# Side-chain preferences of a nanobody against a HicA family toxin

The surface that this nanobody covers on its target, an addiction module toxin of the HicA family, consists of β-strands and an adjoining loop. Aromatic and aliphatic side chains lie there beside a histidine, an arginine and an asparagine.

Target sequence: MGRLAGFSYKEIIKILKSFGFVFHRQAAGRHEIWFNPDTNRYTTIPNHSGDMPEGTLRAILRQAGISPDEFLERS

Starting nanobody sequence: QLQLVESGGGLVQAGGSMRLSCAASGSGDILWSGWHRQAPGKQRELVAAIFKDYIKYDDSVKGRFTISRDNTKNTVYLQMNSLKVEDTAVYYCARNVFGPYRITTYWGQGTQVTVSS

Backbone model:
């Protein structure tokens, strides 16, 4: 459960870029839309300071089509 | 709402060249832009697509067709060289548009490309 704790916005974006995600545009509430042209998936990522809540990161990865294991392998 | 207007189709001899254009009017949060084609009795298939610096081609047209765009005119082009009879089809412009809940595909009316030997 705590395996996805302790990641910042910058760390998460770095890993998502390695999967092929690129920034698409800004959305409301400091949220960003990131899109993967290889998979045609998108995910919504809040850009705020501090660690991303673990539940939020889990939702980001589910929407992106990335398993926690795949994400952690590239962390 | 996005509307797509294709132009440039017609009749051409094998070995010839043709350029298709797809102008978009209206506004939209465009992701992929591209071209599909449908030969008689076949399913519509992807030919080429472009998103930012990402470009993909169907293997059957790689090296012969080039997709490009002009963002100032909101227009996407398909330059078709070394045309073969097998390239005969209706060509459809397509744009993937990001919306609040889903990605929606808008299609042009289609333009006939006929390659004669």
């Amino acid at each position: 459960m705590g395996r996805l704790a302790g990641f910042s916005y910058k760390e998460i974006i770095k890993i998502l870029k390695s999967f092929g995600f690129v920034f698409h545009r800004q959305a409301a509430g400091r949220h960003e839309i990131w899109f993967n042209p290889d998979t045609n998936r998108y995910t919504t990522i809040p850009n705020h300071s501090g660690d991303m809540p673990e539940g939020t990161l889990r939702a980001i990865l589910r929407q992106a089509g990335i398993s926690p294991d795949e994400f952690l392998e590239r962390s | 709402q996005l509307q797509l207007v294709e132009s440039g189709g017609g009749l051409v001899q094998a070995g010839g060249s043709m350029r298709l254009s797809c102008a978009a009017s209206g506004s939209g949060d465009i992701l992929w832009s591209g071209w599909h084609r449908q030969a008689p009795g076949k399913q519509r298939e992807l030919v080429a697509a472009i998103f930012k610096d990402y470009i993909k081609y169907d293997d059957s047209v790689k090296g012969r067709f080039t997709i490009s765009r002009d963002n100032t005119k909101n227009t996407v082009y398909l330059q078709m060289n070394s045309l073969k009879v097998e390239d005969t089809a209706v060509y459809y412009c397509a744009r993937n548009v990001f919306g609040p809940y889903r990605i929606t595909t808008y299609w042009g009316q289609g333009t006939q490309v006929t390659v004669s030997s």

Numbering is sequential along each chain and follows no antibody scheme. The target's strands contribute V22, F23, H24, R25, I33, F35, N40 and Y42 to the site, and its loop contributes P37. Each mutant of the binder is compared with the template, meaning the best design so far. All structures and binding changes are computed, not measured in the laboratory.

## 1. L31Y and Y101L

In the starting binder, L31 of CDR1 rests against target H24 and F35, while Y101 of CDR3 only grazes target Y42. With L31Y and Y101L, predicted binding suffers. The mutant cannot be placed reliably, so its contacts are unknown. Tyrosine may be too bulky for the leucine's site, although either substitution could be responsible.

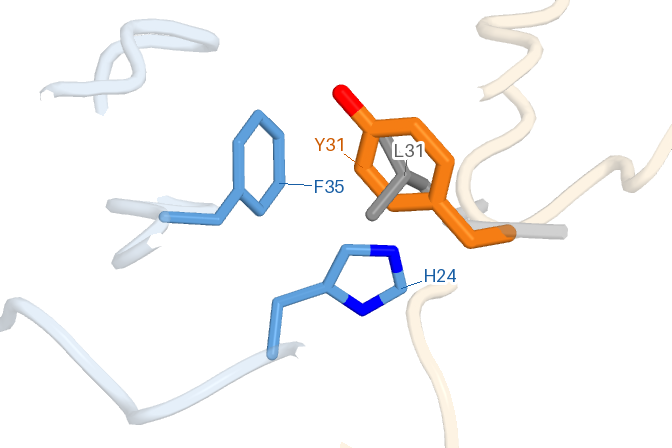
L31Y is shown with the old side chain in gray, the new one in orange, and target H24 and F35 in blue. Here and below, any dashes link polar atoms that lie close in one sampled model; the text goes by what most predictions agree on, which may be fewer bonds.

## 2. D29Q and I30N

Both substitutions fall in CDR1, where D29 packs against and hydrogen-bonds to target H24 and forms a salt bridge with target R25. Its neighbour I30 scarcely reaches H24. For this pair, the computed binding verdict is unfavorable, and no dependable pose emerges. Glutamine is neutral, so loss of the charge pairing is a plausible cause.

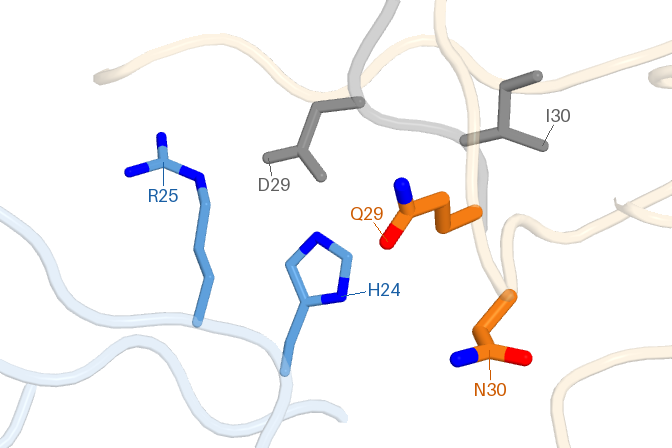
D29Q and I30N are overlaid on the template's pose beside target H24 and R25.

## 3. W32Y and F98M

Binder W32 in CDR1 lies against target F35 and P37 and hydrogen-bonds to N40, while F98 in CDR3 meets target R25, I33 and Y42. After W32Y and F98M, the binder is expected to roughly match the template in affinity, and the template is retained.

Y32 keeps only the F35 contact, and M98 keeps I33 and Y42. Elsewhere, binder F51 and K52 gain contacts with target H24, while binder Y54 loses target V22. The gains may offset the losses.

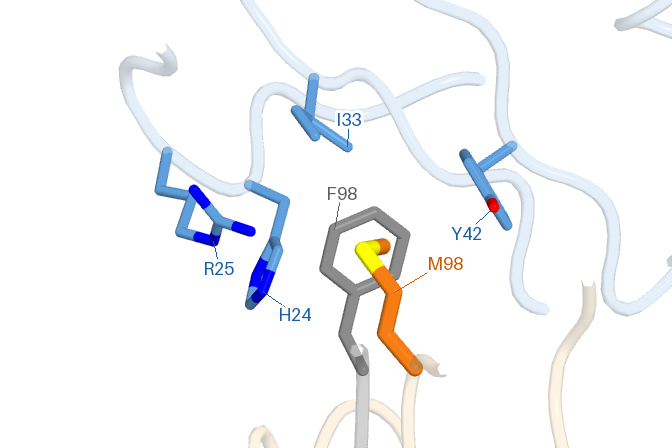
F98M is shown with target H24, R25, I33 and Y42.

## 4. K52V and Y101I

K52V removes a CDR2 lysine that hydrogen-bonds to the backbone of target F23, and Y101I alters a marginal contact with target Y42. Introduced into the template, the two produce a large loss in predicted binding, with no trustworthy pose. Valine's short, branched side chain cannot donate a hydrogen bond, which may matter in this template, but its effect is not isolated.

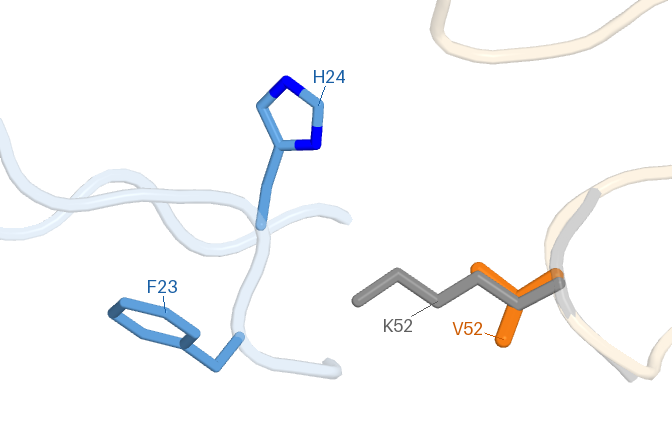
K52V is overlaid on the template's pose near target F23 and H24.

## 5. D29N and Y54I

D29N turns the partner of target H24 and R25 into an amide, and Y54I replaces a CDR2 ring lying over target V22 and P37. When it comes to this pair, modelled binding gets worse, and the binder's placement is uncertain. Asparagine preserves aspartate's size without its charge, so the salt bridge may be the cost, as may the lost aromatic surface.

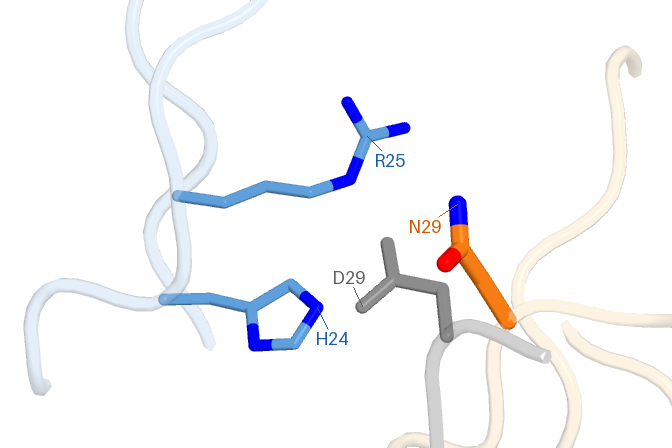
D29N is shown beside target H24 and R25.

## 6. F51W

This substitution enlarges a CDR2 ring that contacts target V22, F35 and P37. With F51W, predicted binding is essentially unaffected, and the template stands. Tryptophan keeps those partners and also reaches target H24. The site appears to have room for a larger aromatic group, though extra packing alone brings no evident benefit.

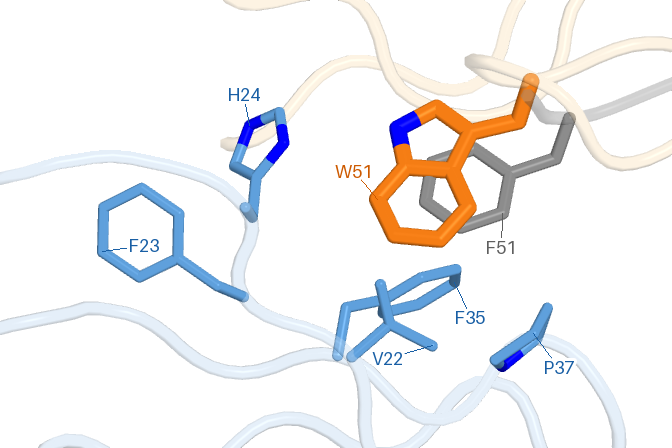
F51W is shown among target V22, F23, H24, F35 and P37.

## 7. D29E and F51T

D29E lengthens the acid facing target H24 and R25, while F51T removes the ring set against target V22, F35 and P37. Here the computed binding verdict is strongly unfavorable, and no reliable complex is obtained. Threonine probably leaves the hydrophobic patch poorly covered, and glutamate may also hold its charge in a less useful place.

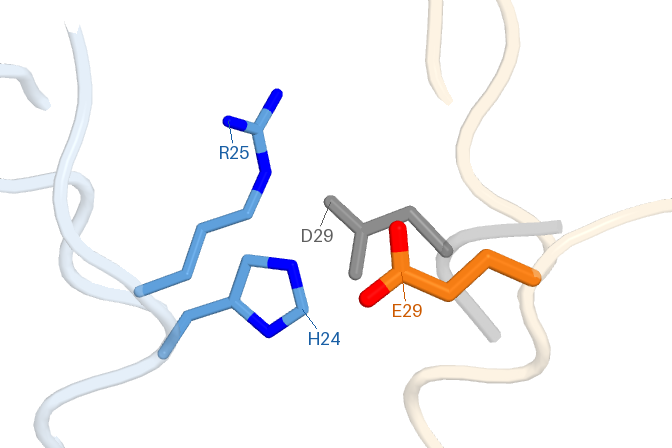
D29E is shown with target H24 and R25.

## 8. D29H

The aspartate that engages target H24 and R25 now changes alone. After D29H, the binder is expected to lose affinity relative to the template. Its new contacts cannot be assigned, but the loss belongs to position 29. A bulkier, mostly neutral imidazole is presumably a poor replacement for a carboxylate next to arginine.

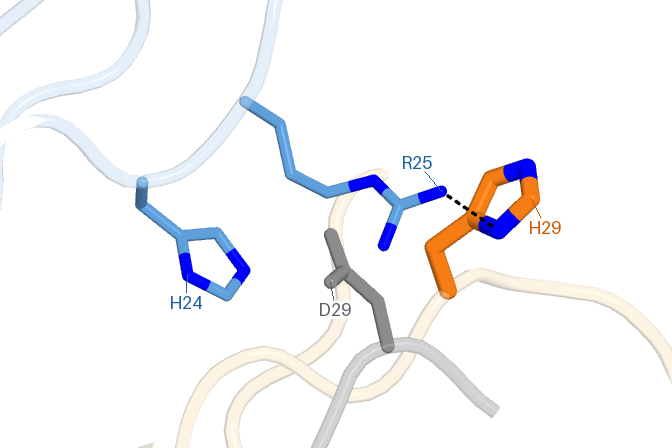
D29H is shown next to target H24 and R25.

## 9. L31I and Y54L

Binder L31 contacts target H24 and F35, and binder Y54 contacts target V22 and P37. Introduced together, L31I and Y54L produce a loss in modelled binding and leave the pose unresolved. Both replacements are hydrophobic, which suggests that shape also matters at one or both positions.

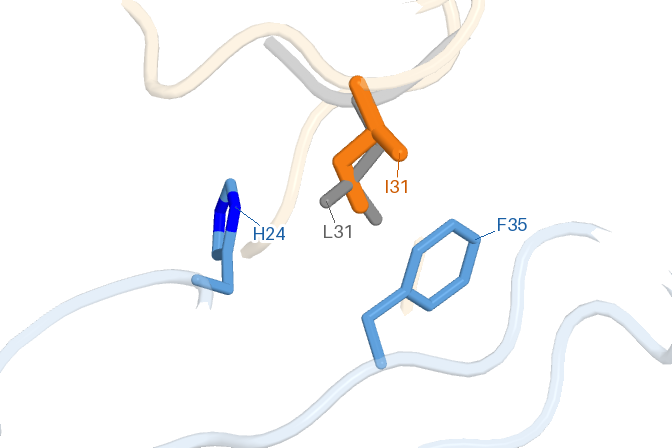
L31I is shown with target H24 and F35.

## 10. W32P and F98L

W32P removes the indole that meets target F35, P37 and N40, and F98L replaces the ring against target R25, I33 and Y42. As for this mutant, predicted binding gets worse, without a credible pose. Proline restricts the backbone and offers neither the indole's broad face nor its hydrogen bond, making it a reasonable suspect, though the pair does not separate the effects.

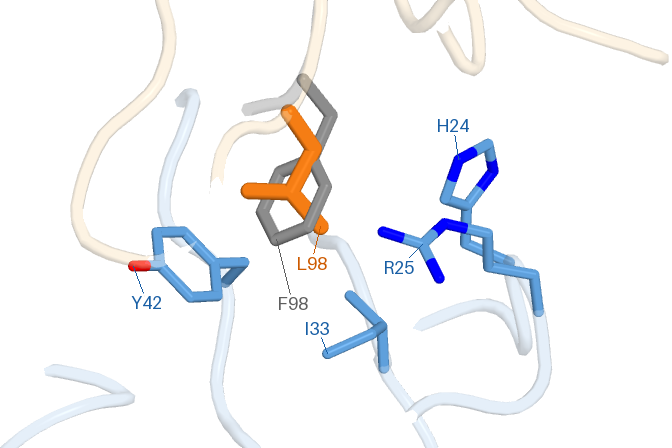
F98L is shown with target H24, R25, I33 and Y42.

## 11. W32D and K52N

Binder W32, which engages target F35, P37 and N40, changes together with K52, which bonds to the backbone of target F23. With W32D and K52N, computed binding suffers severely, and the contacts cannot be established. A small acid is probably ill suited to the nonpolar faces of F35 and P37, and asparagine may fall short of the backbone.

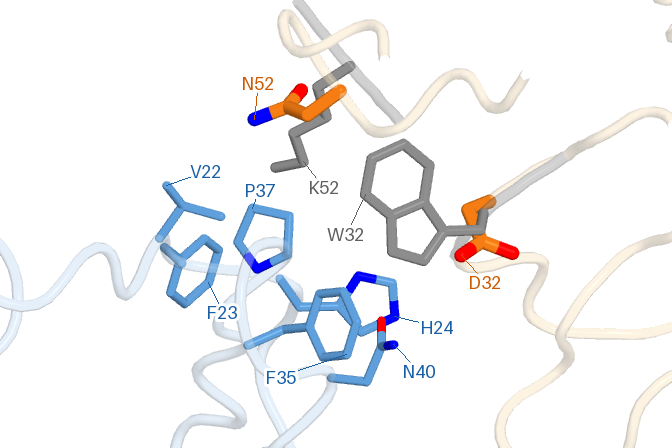
W32D and K52N are overlaid on the template's pose with target V22, F23, H24, F35, P37 and N40.

## 12. F51Y and Y101G

F51Y adds a hydroxyl to the ring over target V22, F35 and P37, and Y101G deletes a side chain that merely brushes target Y42. The predicted binding verdict is strongly favorable, and this mutant replaces the starting design as the template.

Y51 hydrogen-bonds to target H24 and packs against H24, F35 and P37, though no longer V22. Binder D29 gains packing with target R25, and binder K52 gains a bond to the H24 backbone. G101 stays marginal. Since tryptophan reaches H24 without benefit, the added hydrogen bonds are an attractive explanation, but glycine may also help by relaxing CDR3.

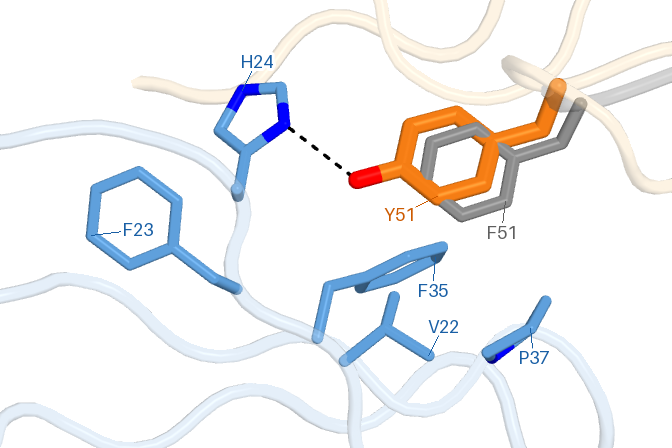
F51Y is shown among target V22, F23, H24, F35 and P37.

## 13. K52S and G101P

In the new template, binder K52 bonds to the backbone of target F23 and H24, while G101 hardly meets target Y42. After K52S and G101P, expected affinity is on a par with the template, and neither is carried forward. S52 has no persistent target contact, but the P101 backbone hydrogen-bonds to Y42. That bond may compensate, or the lysine may be dispensable in this background.

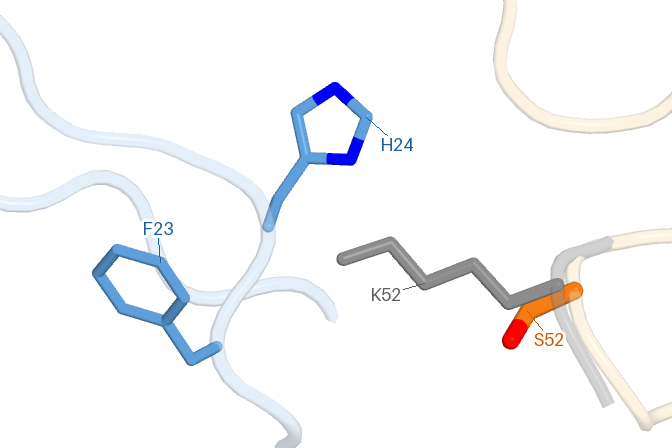
K52S is shown near target F23 and H24.

## 14. D29L and Y51R

Both original residues hydrogen-bond to target H24, with D29 also pairing with target R25 and Y51 covering target F35 and P37. Introduced into the template, D29L and Y51R produce a large loss in predicted binding, and no pose is well supported. Removing an acid while adding a base plausibly disfavors a surface that already carries an arginine.

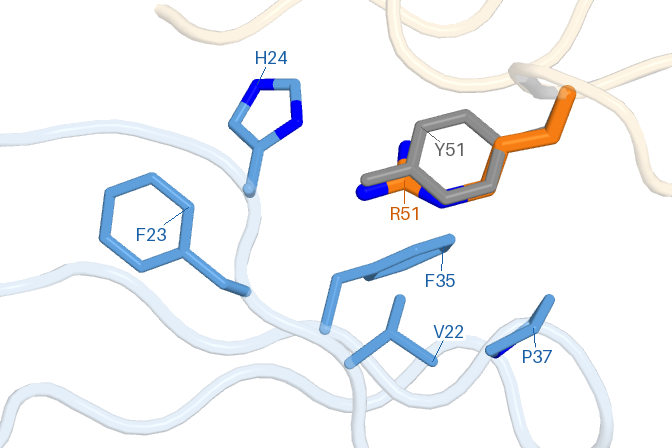
Y51R is overlaid on the template's pose with target V22, F23, H24, F35 and P37.

## 15. Y51R

Arginine again replaces the tyrosine against target H24, F35 and P37, this time with binder D29 intact. When it comes to Y51R alone, modelled binding gets much worse, and the binder has no settled placement. This substitution is therefore sufficient for a large loss, probably because a flexible, charged chain cannot stand in for a ring on a largely nonpolar patch.

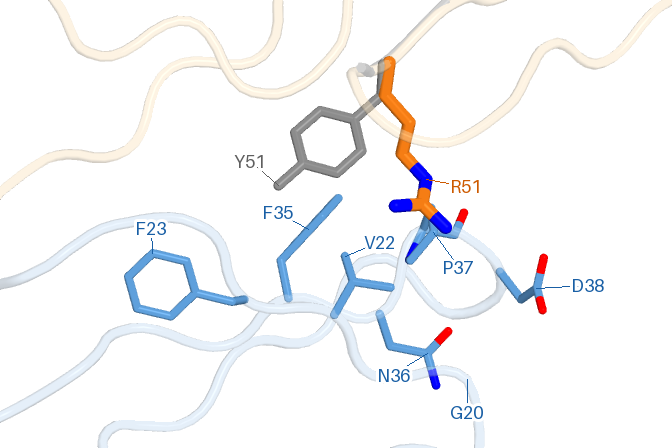
Y51R is overlaid on the template's pose near target residues including V22, F23, F35 and P37.

## 16. I30V and G99E

Binder I30 in CDR1 only skims target H24, as G99 in CDR3 does target Y42. With I30V and G99E, predicted binding improves, and both enter the template. V30 remains at the margin of H24, and E99 makes no lasting contact with the target. The contacts do not explain the gain.

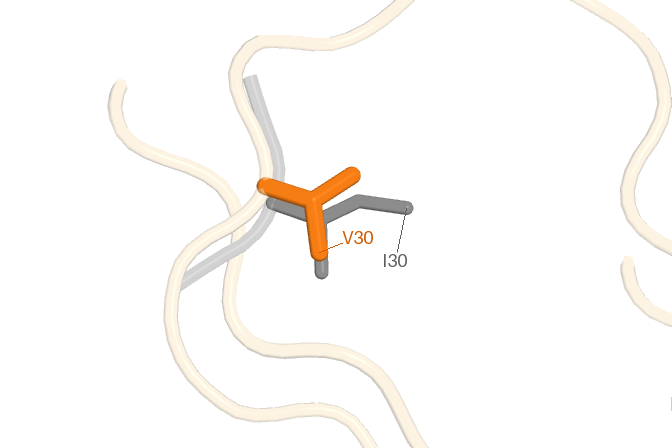
I30V is shown with no target residue close enough to be drawn.

## 17. D29Y and K52E

D29Y replaces the acid that engages target H24 and R25. K52E reverses the charge of a residue that bonds to the backbone of target F23 and H24 and leans on H24. The computed binding verdict is strongly unfavorable, with no interpretable pose. Tyrosine cannot form the salt bridge, and glutamate cannot donate to backbone carbonyls, so both may contribute.

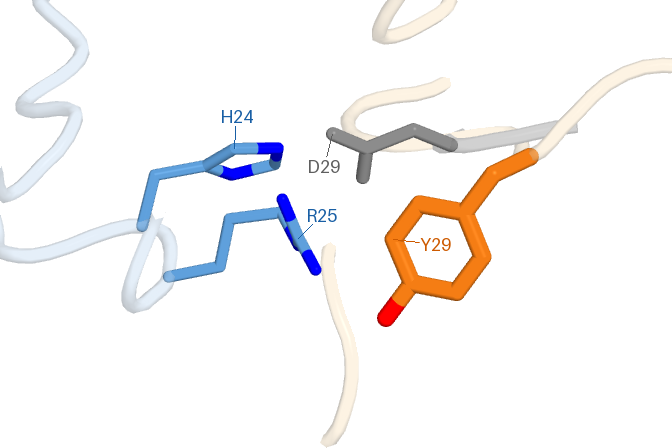
D29Y is shown beside target H24 and R25.

## 18. K56F

Binder K56 lies in CDR2 and makes only glancing contact with target P37. After K56F, the binder is expected to show a large loss in affinity. F56 finds no stable partner on the target, and the binder's pose shifts. The lysine may support the original orientation indirectly, but its direct contacts do not account for so large an effect.

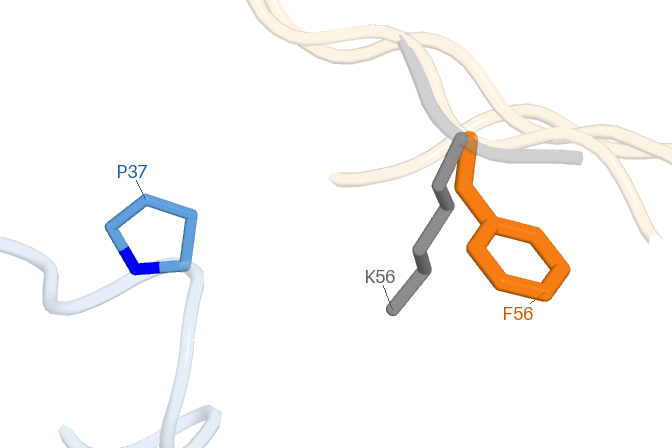
K56F is shown with target P37.

## 19. F98L

In the current template, F98 of CDR3 rests on target I33 and Y42. Introduced alone, F98L produces a gain in predicted binding and is kept. L98 retains both partners, while binder D29 loses its packing against target H24. No new contact explains the gain, although the smaller leucine may fit more comfortably. The result also points toward W32P as the liability in mutant 10, allowing for the different template.

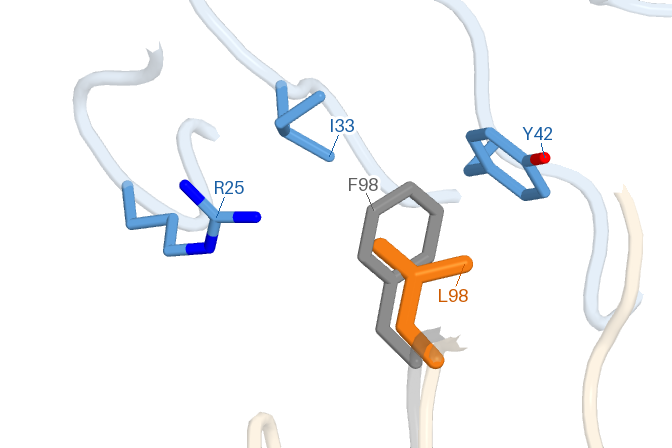
F98L is shown with target R25, I33 and Y42.

## The resulting design

Mutant 19 ranks highest in the series. It carries I30V, F51Y, F98L, G99E and Y101G, its interface is modelled with confidence, and its predicted binding is far better than that of the starting nanobody.

Final sequence: QLQLVESGGGLVQAGGSMRLSCAASGSGDVLWSGWHRQAPGKQRELVAAIYKDYIKYDDSVKGRFTISRDNTKNTVYLQMNSLKVEDTAVYYCARNVLEPGRITTYWGQGTQVTVSS

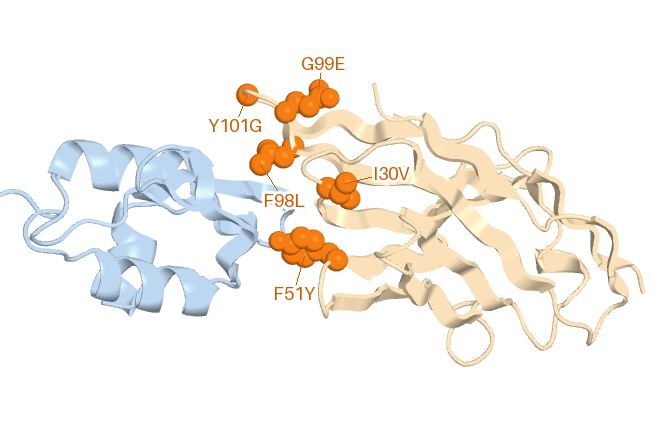
The final complex is shown with the target in pale blue, the binder in pale orange, and side chains that differ from the start as orange spheres.

## What the target asks of a binder

The predictions favor polar partners around target H24 and R25. Binder D29 supplies a short acid for both, and every mutant that replaces it ranks lower, although only histidine is tested alone. Position 51 suits an aromatic ring, with tyrosine adding a hydrogen bond to H24 in the best designs. Binder K52 bonds to the nearby target backbone, though serine is tolerated alongside G101P.

Around this polar centre, the predictions favor hydrophobic side chains of suitable shape. Binder L31 covers target H24 and F35, while binder W32 covers F35 and P37 and bonds to N40 and the P37 backbone. Binder Y54 lies over target V22 and P37. In CDR3, L98 and I103 meet target Y42, and leucine, which also reaches target I33, is preferred to phenylalanine at 98. Binder V30, E99 and G101 accompany predicted gains, but none is tested alone.

The predictions argue most directly against histidine at binder position 29, arginine at 51 and phenylalanine at the seemingly peripheral 56. On the weaker evidence of paired substitutions, they also discourage tyrosine or isoleucine at 31, proline or aspartate at 32, threonine at 51, valine, asparagine or glutamate at 52, and aliphatic replacements for the ring at 54.